User: The target is a J domain-containing protein, possibly just one domain: MKKIVDYRKLLGVQKDAELKELKTVYRNLMKEYHPDKFQESDEAKLAAETKSKEIIEAYHFLVSIAPETLAGSIEEYTSTITSCGIADYNWAGLVLTVHFLDGSGYEYFEVPKAIYVKLVNADSPGRFARRHIFNSFPYRNIVKLETA

The starting minibinder is: SRRRRRRRRRRRIDRILRRIYREFRRLFRNKKHKNKDLYELLRKYMSKDEAEKLFKKHPNLSYEQFMRVAMRQIQRKLAKKAEKEEKKKQ

The predicted pose of the binder on its target:
Amino acid sequence: MKKIVDYRKLLGVQKDAELKELKTVYRNLMKEYHPDKFQESDEAKLAAETKSKEIIEAYHFLVSIAPETLAGSIEEYTSTITSCGIADYNWAGLVLTVHFLDGSGYEYFEVPKAIYVKLVNADSPGRFARRHIFNSFPYRNIVKLETA
Amino acid sequence: SRRRRRRRRRRRIDRILRRIYREFRRLFRNKKHKNKDLYELLRKYMSKDEAEKLFKKHPNLSYEQFMRVAMRQIQRKLAKKAEKEEKKKQ
Repeated sequence: MKKIVDYRKLLGVQKDAELKELKTVYRNLMKEYHPDKFQESDEAKLAAETKSKEIIEAYHFLVSIAPETLAGSIEEYTSTITSCGIADYNWAGLVLTVHFLDGSGYEYFEVPKAIYVKLVNADSPGRFARRHIFNSFPYRNIVKLETA
Repeated sequence: SRRRRRRRRRRRIDRILRRIYREFRRLFRNKKHKNKDLYELLRKYMSKDEAEKLFKKHPNLSYEQFMRVAMRQIQRKLAKKAEKEEKKKQ
């Protein structure tokens, strides 16, 4: 599972980069690694294509967790985490996935195994998550990613 | 107080949703379940038209994804119904 730090390093951006900066950096990197600039060999062209795909992945990921992106739905998010019960959850590769009874779902990134173990063992997983998870980790909305 | 009544209402809706969620999970454990069985489950909680529109709007979702869309629609219906009941008591 790729880490947020690695995506930021790939784009050369800091934790506080705004969407405008992310887009500018993305455009410049895509120009720099455009396969047309590497026509001297098939190997060079393939390397540029691989790099371009990595840049696209990093950009889309960082946009998805950006505060500006999340601000558009913060009222709905706040309502869900305070008022709605957890339907199920799972953890893998430092990512905690939580599905709520209202049909919403979120991925939480960089969640240590120790936090997950405490969640599993909590008397009230919902109360534990509200105190220690829902406002403590980068996150993104799953439902918007899964449905068109 | 109003805050206690709102918390009790939210807890009641939450309990209803958890029961519905368990019904979906029970259905999905049955390897022989079909869209007819899923439709019949939806009809407990929404009209014929609403259920048919839901299938039409989401033809390519997995059963898990479809359940989550259905649960969101059911939650919205329950919340609106509770709002109407409060206004009638005023």

Model: All structures and outcomes here are computed predictions, with no experimental confirmation.

User: With tryptophan in place of Arg18, asparagine in place of Arg72 and glutamate in place of Gln75, does the binder bind more or less avidly?

Model: Far less avidly, the prediction suggests. Originally, binder Arg18 hydrogen-bonds to the target's Ile86 backbone, and binder Arg72 forms a salt bridge with target Glu76. The variant cannot be placed reliably, but its new glutamate may repel target Asp102.

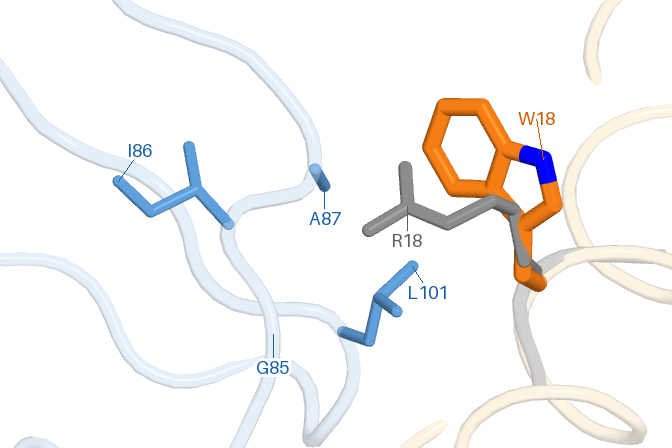
Tryptophan (orange) in place of Arg18 (gray), overlaid on the earlier pose by target Ile86 and Leu101 (blue). Only one of the repeated predictions is pictured each time, with dashes for its possible hydrogen bonds; the text goes by what most predictions agree on, which may be fewer bonds.

User: Would glutamine in place of Arg10 and arginine in place of Gln65 bind better or worse than the running best, still the starting design?

Model: Far worse, by prediction. Binder position 10 loosens against target Ser83, while the new arginine only grazes target Val143 and Glu146. Binder Tyr21 also loses target Leu101.

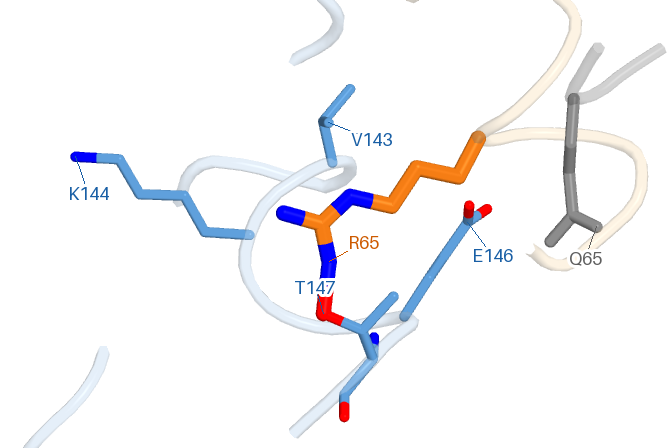
Arginine in place of Gln65, with target Val143 and Glu146.

User: Characterise the effect of arginine in place of Leu17, asparagine in place of Gln65 and glutamine in place of Arg68.

Model: Very unfavourable: predicted binding suffers, and no dependable arrangement emerges. Losing binder Leu17's hydrophobic contact with target Leu101 and binder Arg68's salt bridge to target Asp88 could both contribute.

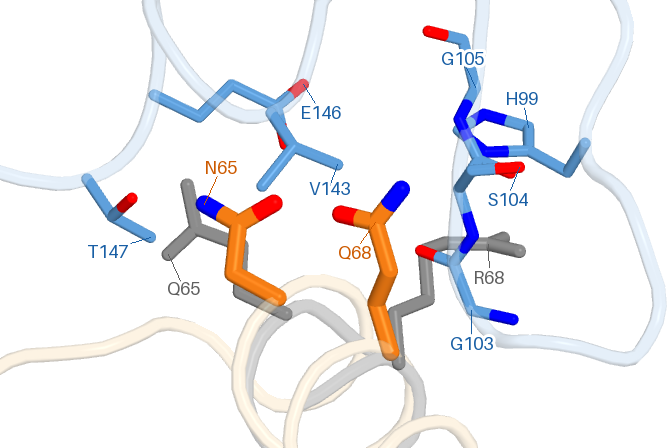
Glutamine in place of Arg68 and asparagine in place of Gln65, overlaid on the earlier pose by target His99 and Glu146.

User: Would threonine in place of Asp14, phenylalanine in place of Arg18 and asparagine in place of Arg68 hurt binding?

Model: Yes, it's predicted to hurt badly. The original side chains hydrogen-bond to the target's Gly85 and Ile86 backbones and to its His99. The variant's placement is uncertain, though phenylalanine cannot donate arginine's bond.

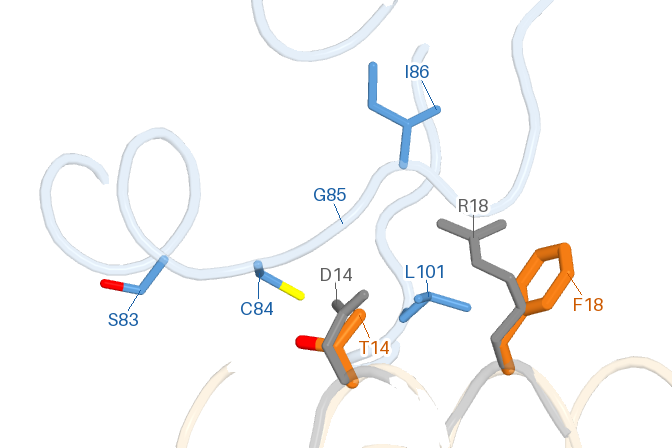
Phenylalanine in place of Arg18 and threonine in place of Asp14, overlaid on the earlier pose by target Gly85 and Ile86.

User: Predict how methionines in place of Arg10 and Arg18, with lysine in place of Leu61, affect complex formation.

Model: It is predicted to be strongly disfavoured, with no trustworthy geometry. Methionine might mimic binder Arg18's hydrocarbon stem against target Leu101, but not its hydrogen bonding.

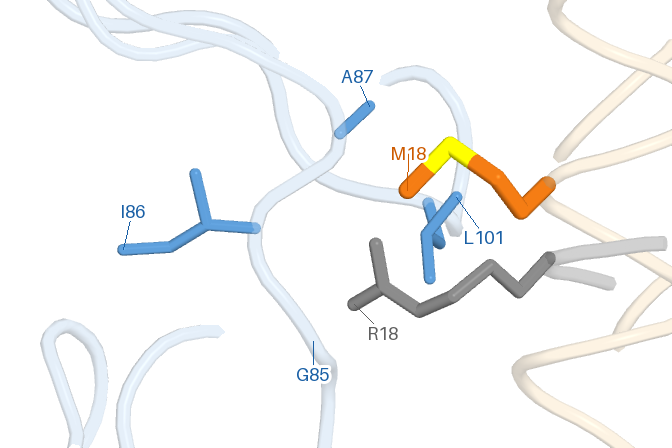
Methionine in place of Arg18, with target Ile86 and Leu101.

User: With serine in place of Leu17, asparagine in place of Arg18 and leucine in place of Gln65, is binding more or less avid?

Model: Much less avid, as modelled, and the docking is unresolved. Binder Leu17 and Arg18 both lie against target Leu101, which short polar replacements probably cover poorly.

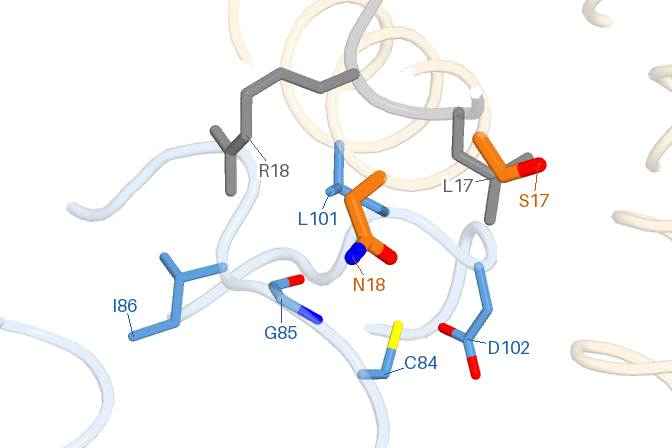
Asparagine in place of Arg18 and serine in place of Leu17, overlaid on the earlier pose by target Ile86 and Leu101.

User: Would valine in place of Arg10 and tyrosine in place of Arg18 bind better or worse?

Model: Far worse, according to the prediction. Valine leaves target Ser83. Tyrosine rests on target Ala87 and Leu101, but the bonds from binder positions 14 and 18 to the target backbone vanish, suggesting that packing cannot compensate here.

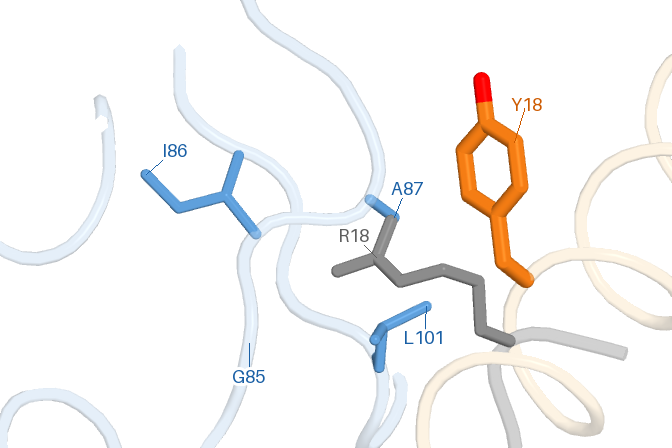
Tyrosine in place of Arg18, with target Ala87 and Leu101.

User: Characterise asparagine in place of Asp14, lysine in place of Glu40 and alanine in place of Arg68.

Model: Unfavourable: modelled binding suffers. Alanine still meets target Gly103 but loses arginine's links to target Asp88 and His99. The binder shifts, and asparagine trades the bond to target Gly85 for contact with Leu101. The lysine makes no lasting target contact.

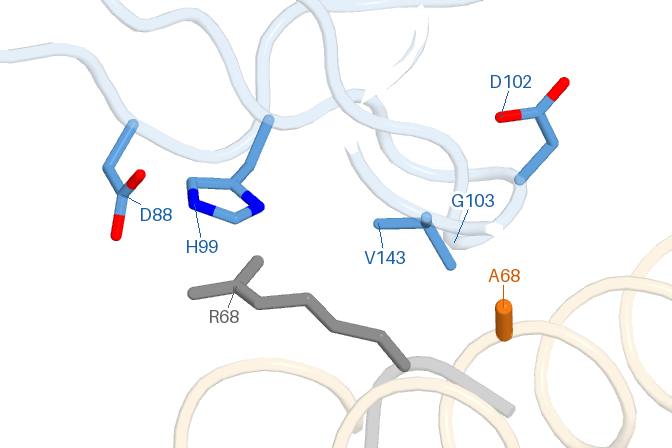
Alanine in place of Arg68, with target Asp88, His99 and Gly103.

User: Would histidine in place of Tyr21 and tyrosine in place of Arg68 hurt how the binder sticks?

Model: No, little effect is predicted, so the starting design stays. Histidine keeps contact with target Ala87 and Leu101 but loses the hydrogen bond to Asp88. The new tyrosine and binder Arg25 both engage that aspartate, perhaps compensating.

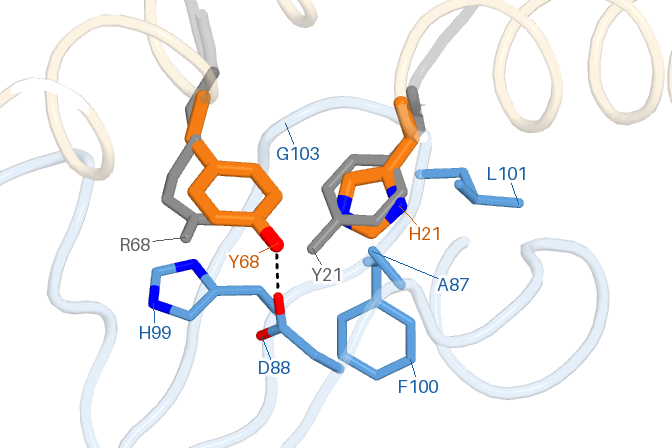
Tyrosine in place of Arg68 and histidine in place of Tyr21, with target Ala87, Asp88 and His99.

User: Predict complex formation with lysine in place of Arg10 and phenylalanine in place of Leu17.

Model: It is predicted to be disfavoured. Lysine only brushes target Ser83, while phenylalanine still meets target Leu101. The binder shifts, possibly to accommodate the ring, and its Asp14 loses the bond to target Gly85.

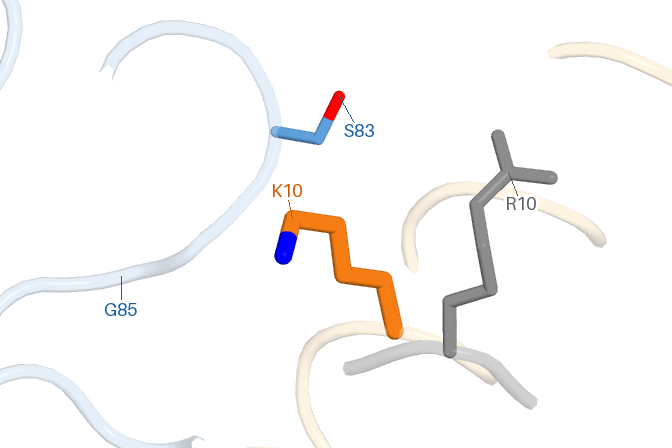
Lysine in place of Arg10 by target Ser83 and Gly85, with the old binder overlaid on the new pose.

User: With glutamine in place of Asp14, methionine in place of Arg18 and tryptophan in place of Tyr21, is binding more or less avid?

Model: Far less avid, by prediction. These mutations replace the first helix's hydrogen-bond partners for target Gly85, Ile86 and Asp88. Without a credible bound structure, the cause stays unclear.

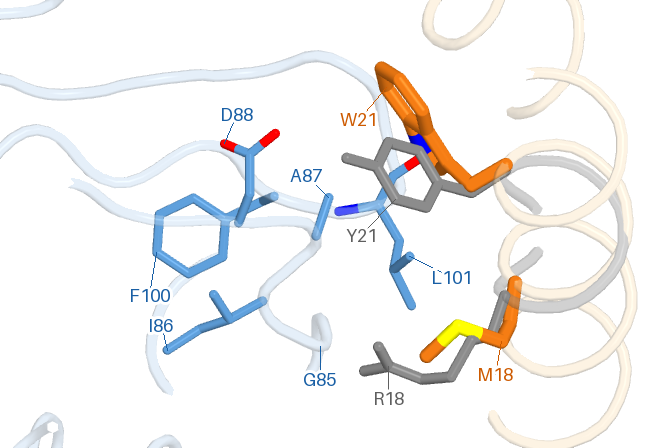
Tryptophan in place of Tyr21 and methionine in place of Arg18, with target Ile86, Asp88 and Leu101.

User: Would asparagine in place of Asp14, lysine in place of Arg25 and alanine in place of Glu86 bind better or worse?

Model: Better, as modelled, and this becomes the running best. Asparagine keeps the bond to target Gly85, adds one to the Ser83 backbone and touches Cys84; the other mutated residues make no stable target contact. An amide can donate hydrogen bonds as well as accept them, which may help, although these bonds are absent in the earlier variant carrying this asparagine.

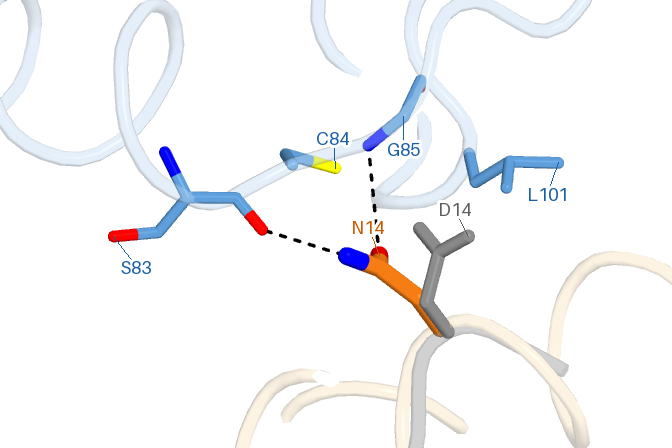
Asparagine in place of Asp14, with target Ser83, Cys84 and Gly85.

User: Characterise phenylalanine in place of Asn14, lysine in place of Tyr21 and histidine in place of Val69.

Model: Very unfavourable: computed binding suffers, and the binder's position is doubtful. Phenylalanine cannot make asparagine's bonds to the target backbone, and lysine probably substitutes poorly for the ring against target Ala87 and Leu101.

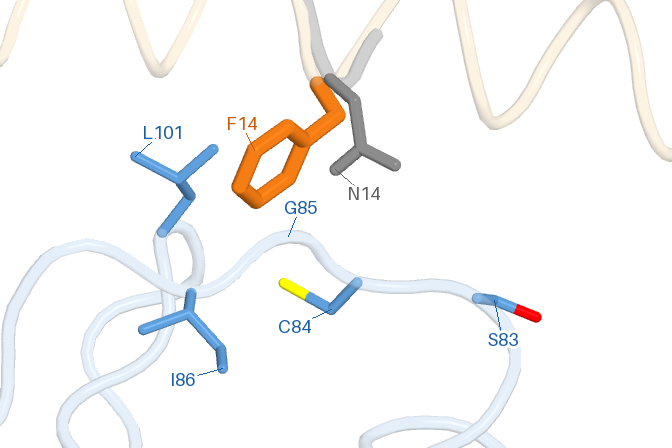
Phenylalanine in place of Asn14, overlaid on the earlier pose by target Ser83 and Gly85.

User: Would aspartate in place of Arg10 and lysine in place of Arg72 hurt binding?

Model: No, it's actually predicted to help, and both are carried forward. Aspartate still contacts target Ser83. Lysine keeps the salt bridge to target Glu76, and its backbone regains a bond to the target's Asp102 backbone. Aspartate might also ease repulsion within the arginine-rich first helix, but neither mutation is tested alone.

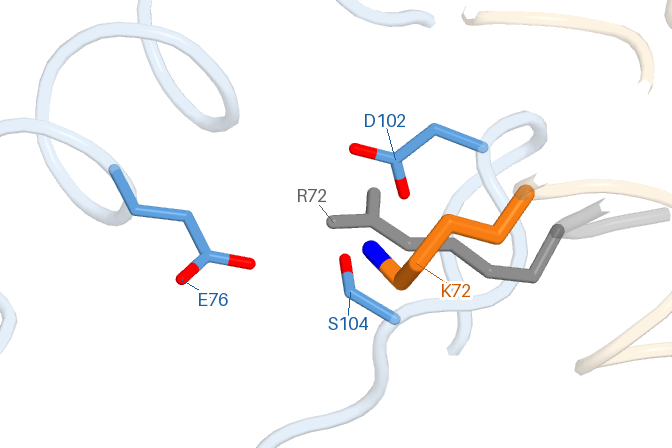
Lysine in place of Arg72, with target Glu76 and Asp102.

User: Predict complex formation with valine in place of Gln65 and leucines in place of Arg68 and Gln75.

Model: It is predicted to be favoured, and all three join the running best. Valine settles against target Val143 and Glu146, where glutamine only skimmed the latter. Binder Leu68 gives up a hydrogen bond to target His99 but additionally reaches Ser104, Ile142 and Val143, while binder Leu75 stays against target Asp102. The binder shifts, and its Asn14 exchanges bonds to the target backbone for contact with Leu101. Broader hydrophobic contact plausibly outweighs the lost bonds.

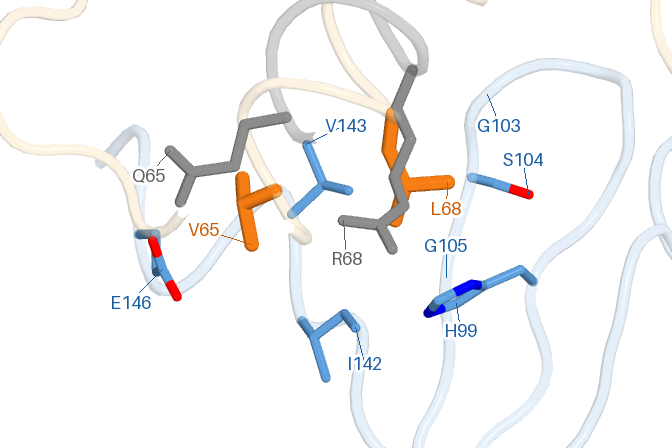
Leucine in place of Arg68 and valine in place of Gln65, with target His99, Ile142 and Val143.

User: With glutamine in place of Ser62, aspartate in place of Glu64 and tyrosine in place of Leu75, is binding more or less avid?

Model: Far less avid, the prediction indicates. Binder position 62 loses its hydrogen bonds to target Glu146, and aspartate, perhaps too short, loses target His99 and Ile142. Tyrosine adds contact with target Cys84 as the binder shifts.

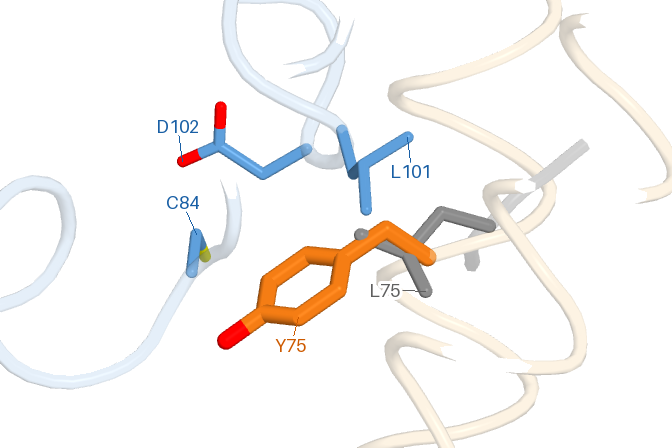
Tyrosine in place of Leu75, with target Cys84 and Asp102.

User: Would leucine in place of Glu64 and isoleucine in place of Met71 bind better or worse?

Model: Far worse, as computed, with no reliable placement. Leucine cannot reproduce glutamate's hydrogen bond to target His99, and branched isoleucine may fit target Leu101 less well than flexible methionine.

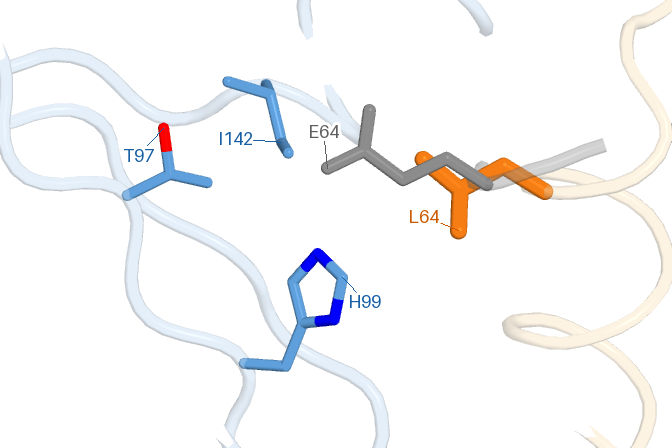
Leucine in place of Glu64, overlaid on the earlier pose by target His99 and Ile142.

User: Which design is best overall?

Model: The binder carrying Asp10, Asn14, Lys25, Val65, Leu68, Lys72, Leu75 and Ala86, predicted to bind far better than the start: SRRRRRRRRDRRINRILRRIYREFKRLFRNKKHKNKDLYELLRKYMSKDEAEKLFKKHPNLSYEVFMLVAMKQILRKLAKKAEKEAKKKQ

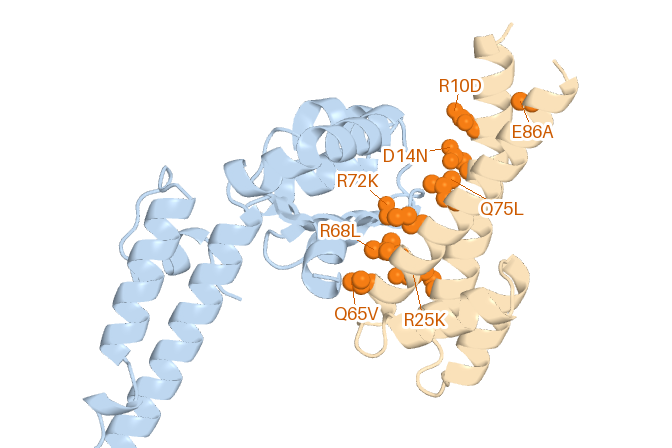
The final complex, with the target pale blue, the binder pale orange and mutated side chains as orange spheres.

User: What does this target want from a binder?

Model: Mutations come in groups here, so individual preferences are inferences. On the binder's first helix, the predictions favour Asn14, Leu17 and Arg18 around target Leu101, with the arginine bonding to the target's Ile86 backbone. Binder Tyr21 offers a polar ring to target Asp88 and His99, and binder Lys25 pairs with that aspartate.

On the fourth helix, they favour hydrophobic Val65 and Leu68 at the target's Ile142 and Val143 patch, binder Met71 against target Leu101, and binder Lys72 opposite target Glu76. Hydrogen bonds flank the patch, from binder Ser62 to target Glu146 and binder Glu64 to target His99.

They argue against replacing binder Leu17, Arg18 or Glu64, since every variant doing so fares worse. Binder position 68 appears to need bulk more than charge, so avoid alanine or a polar amide there.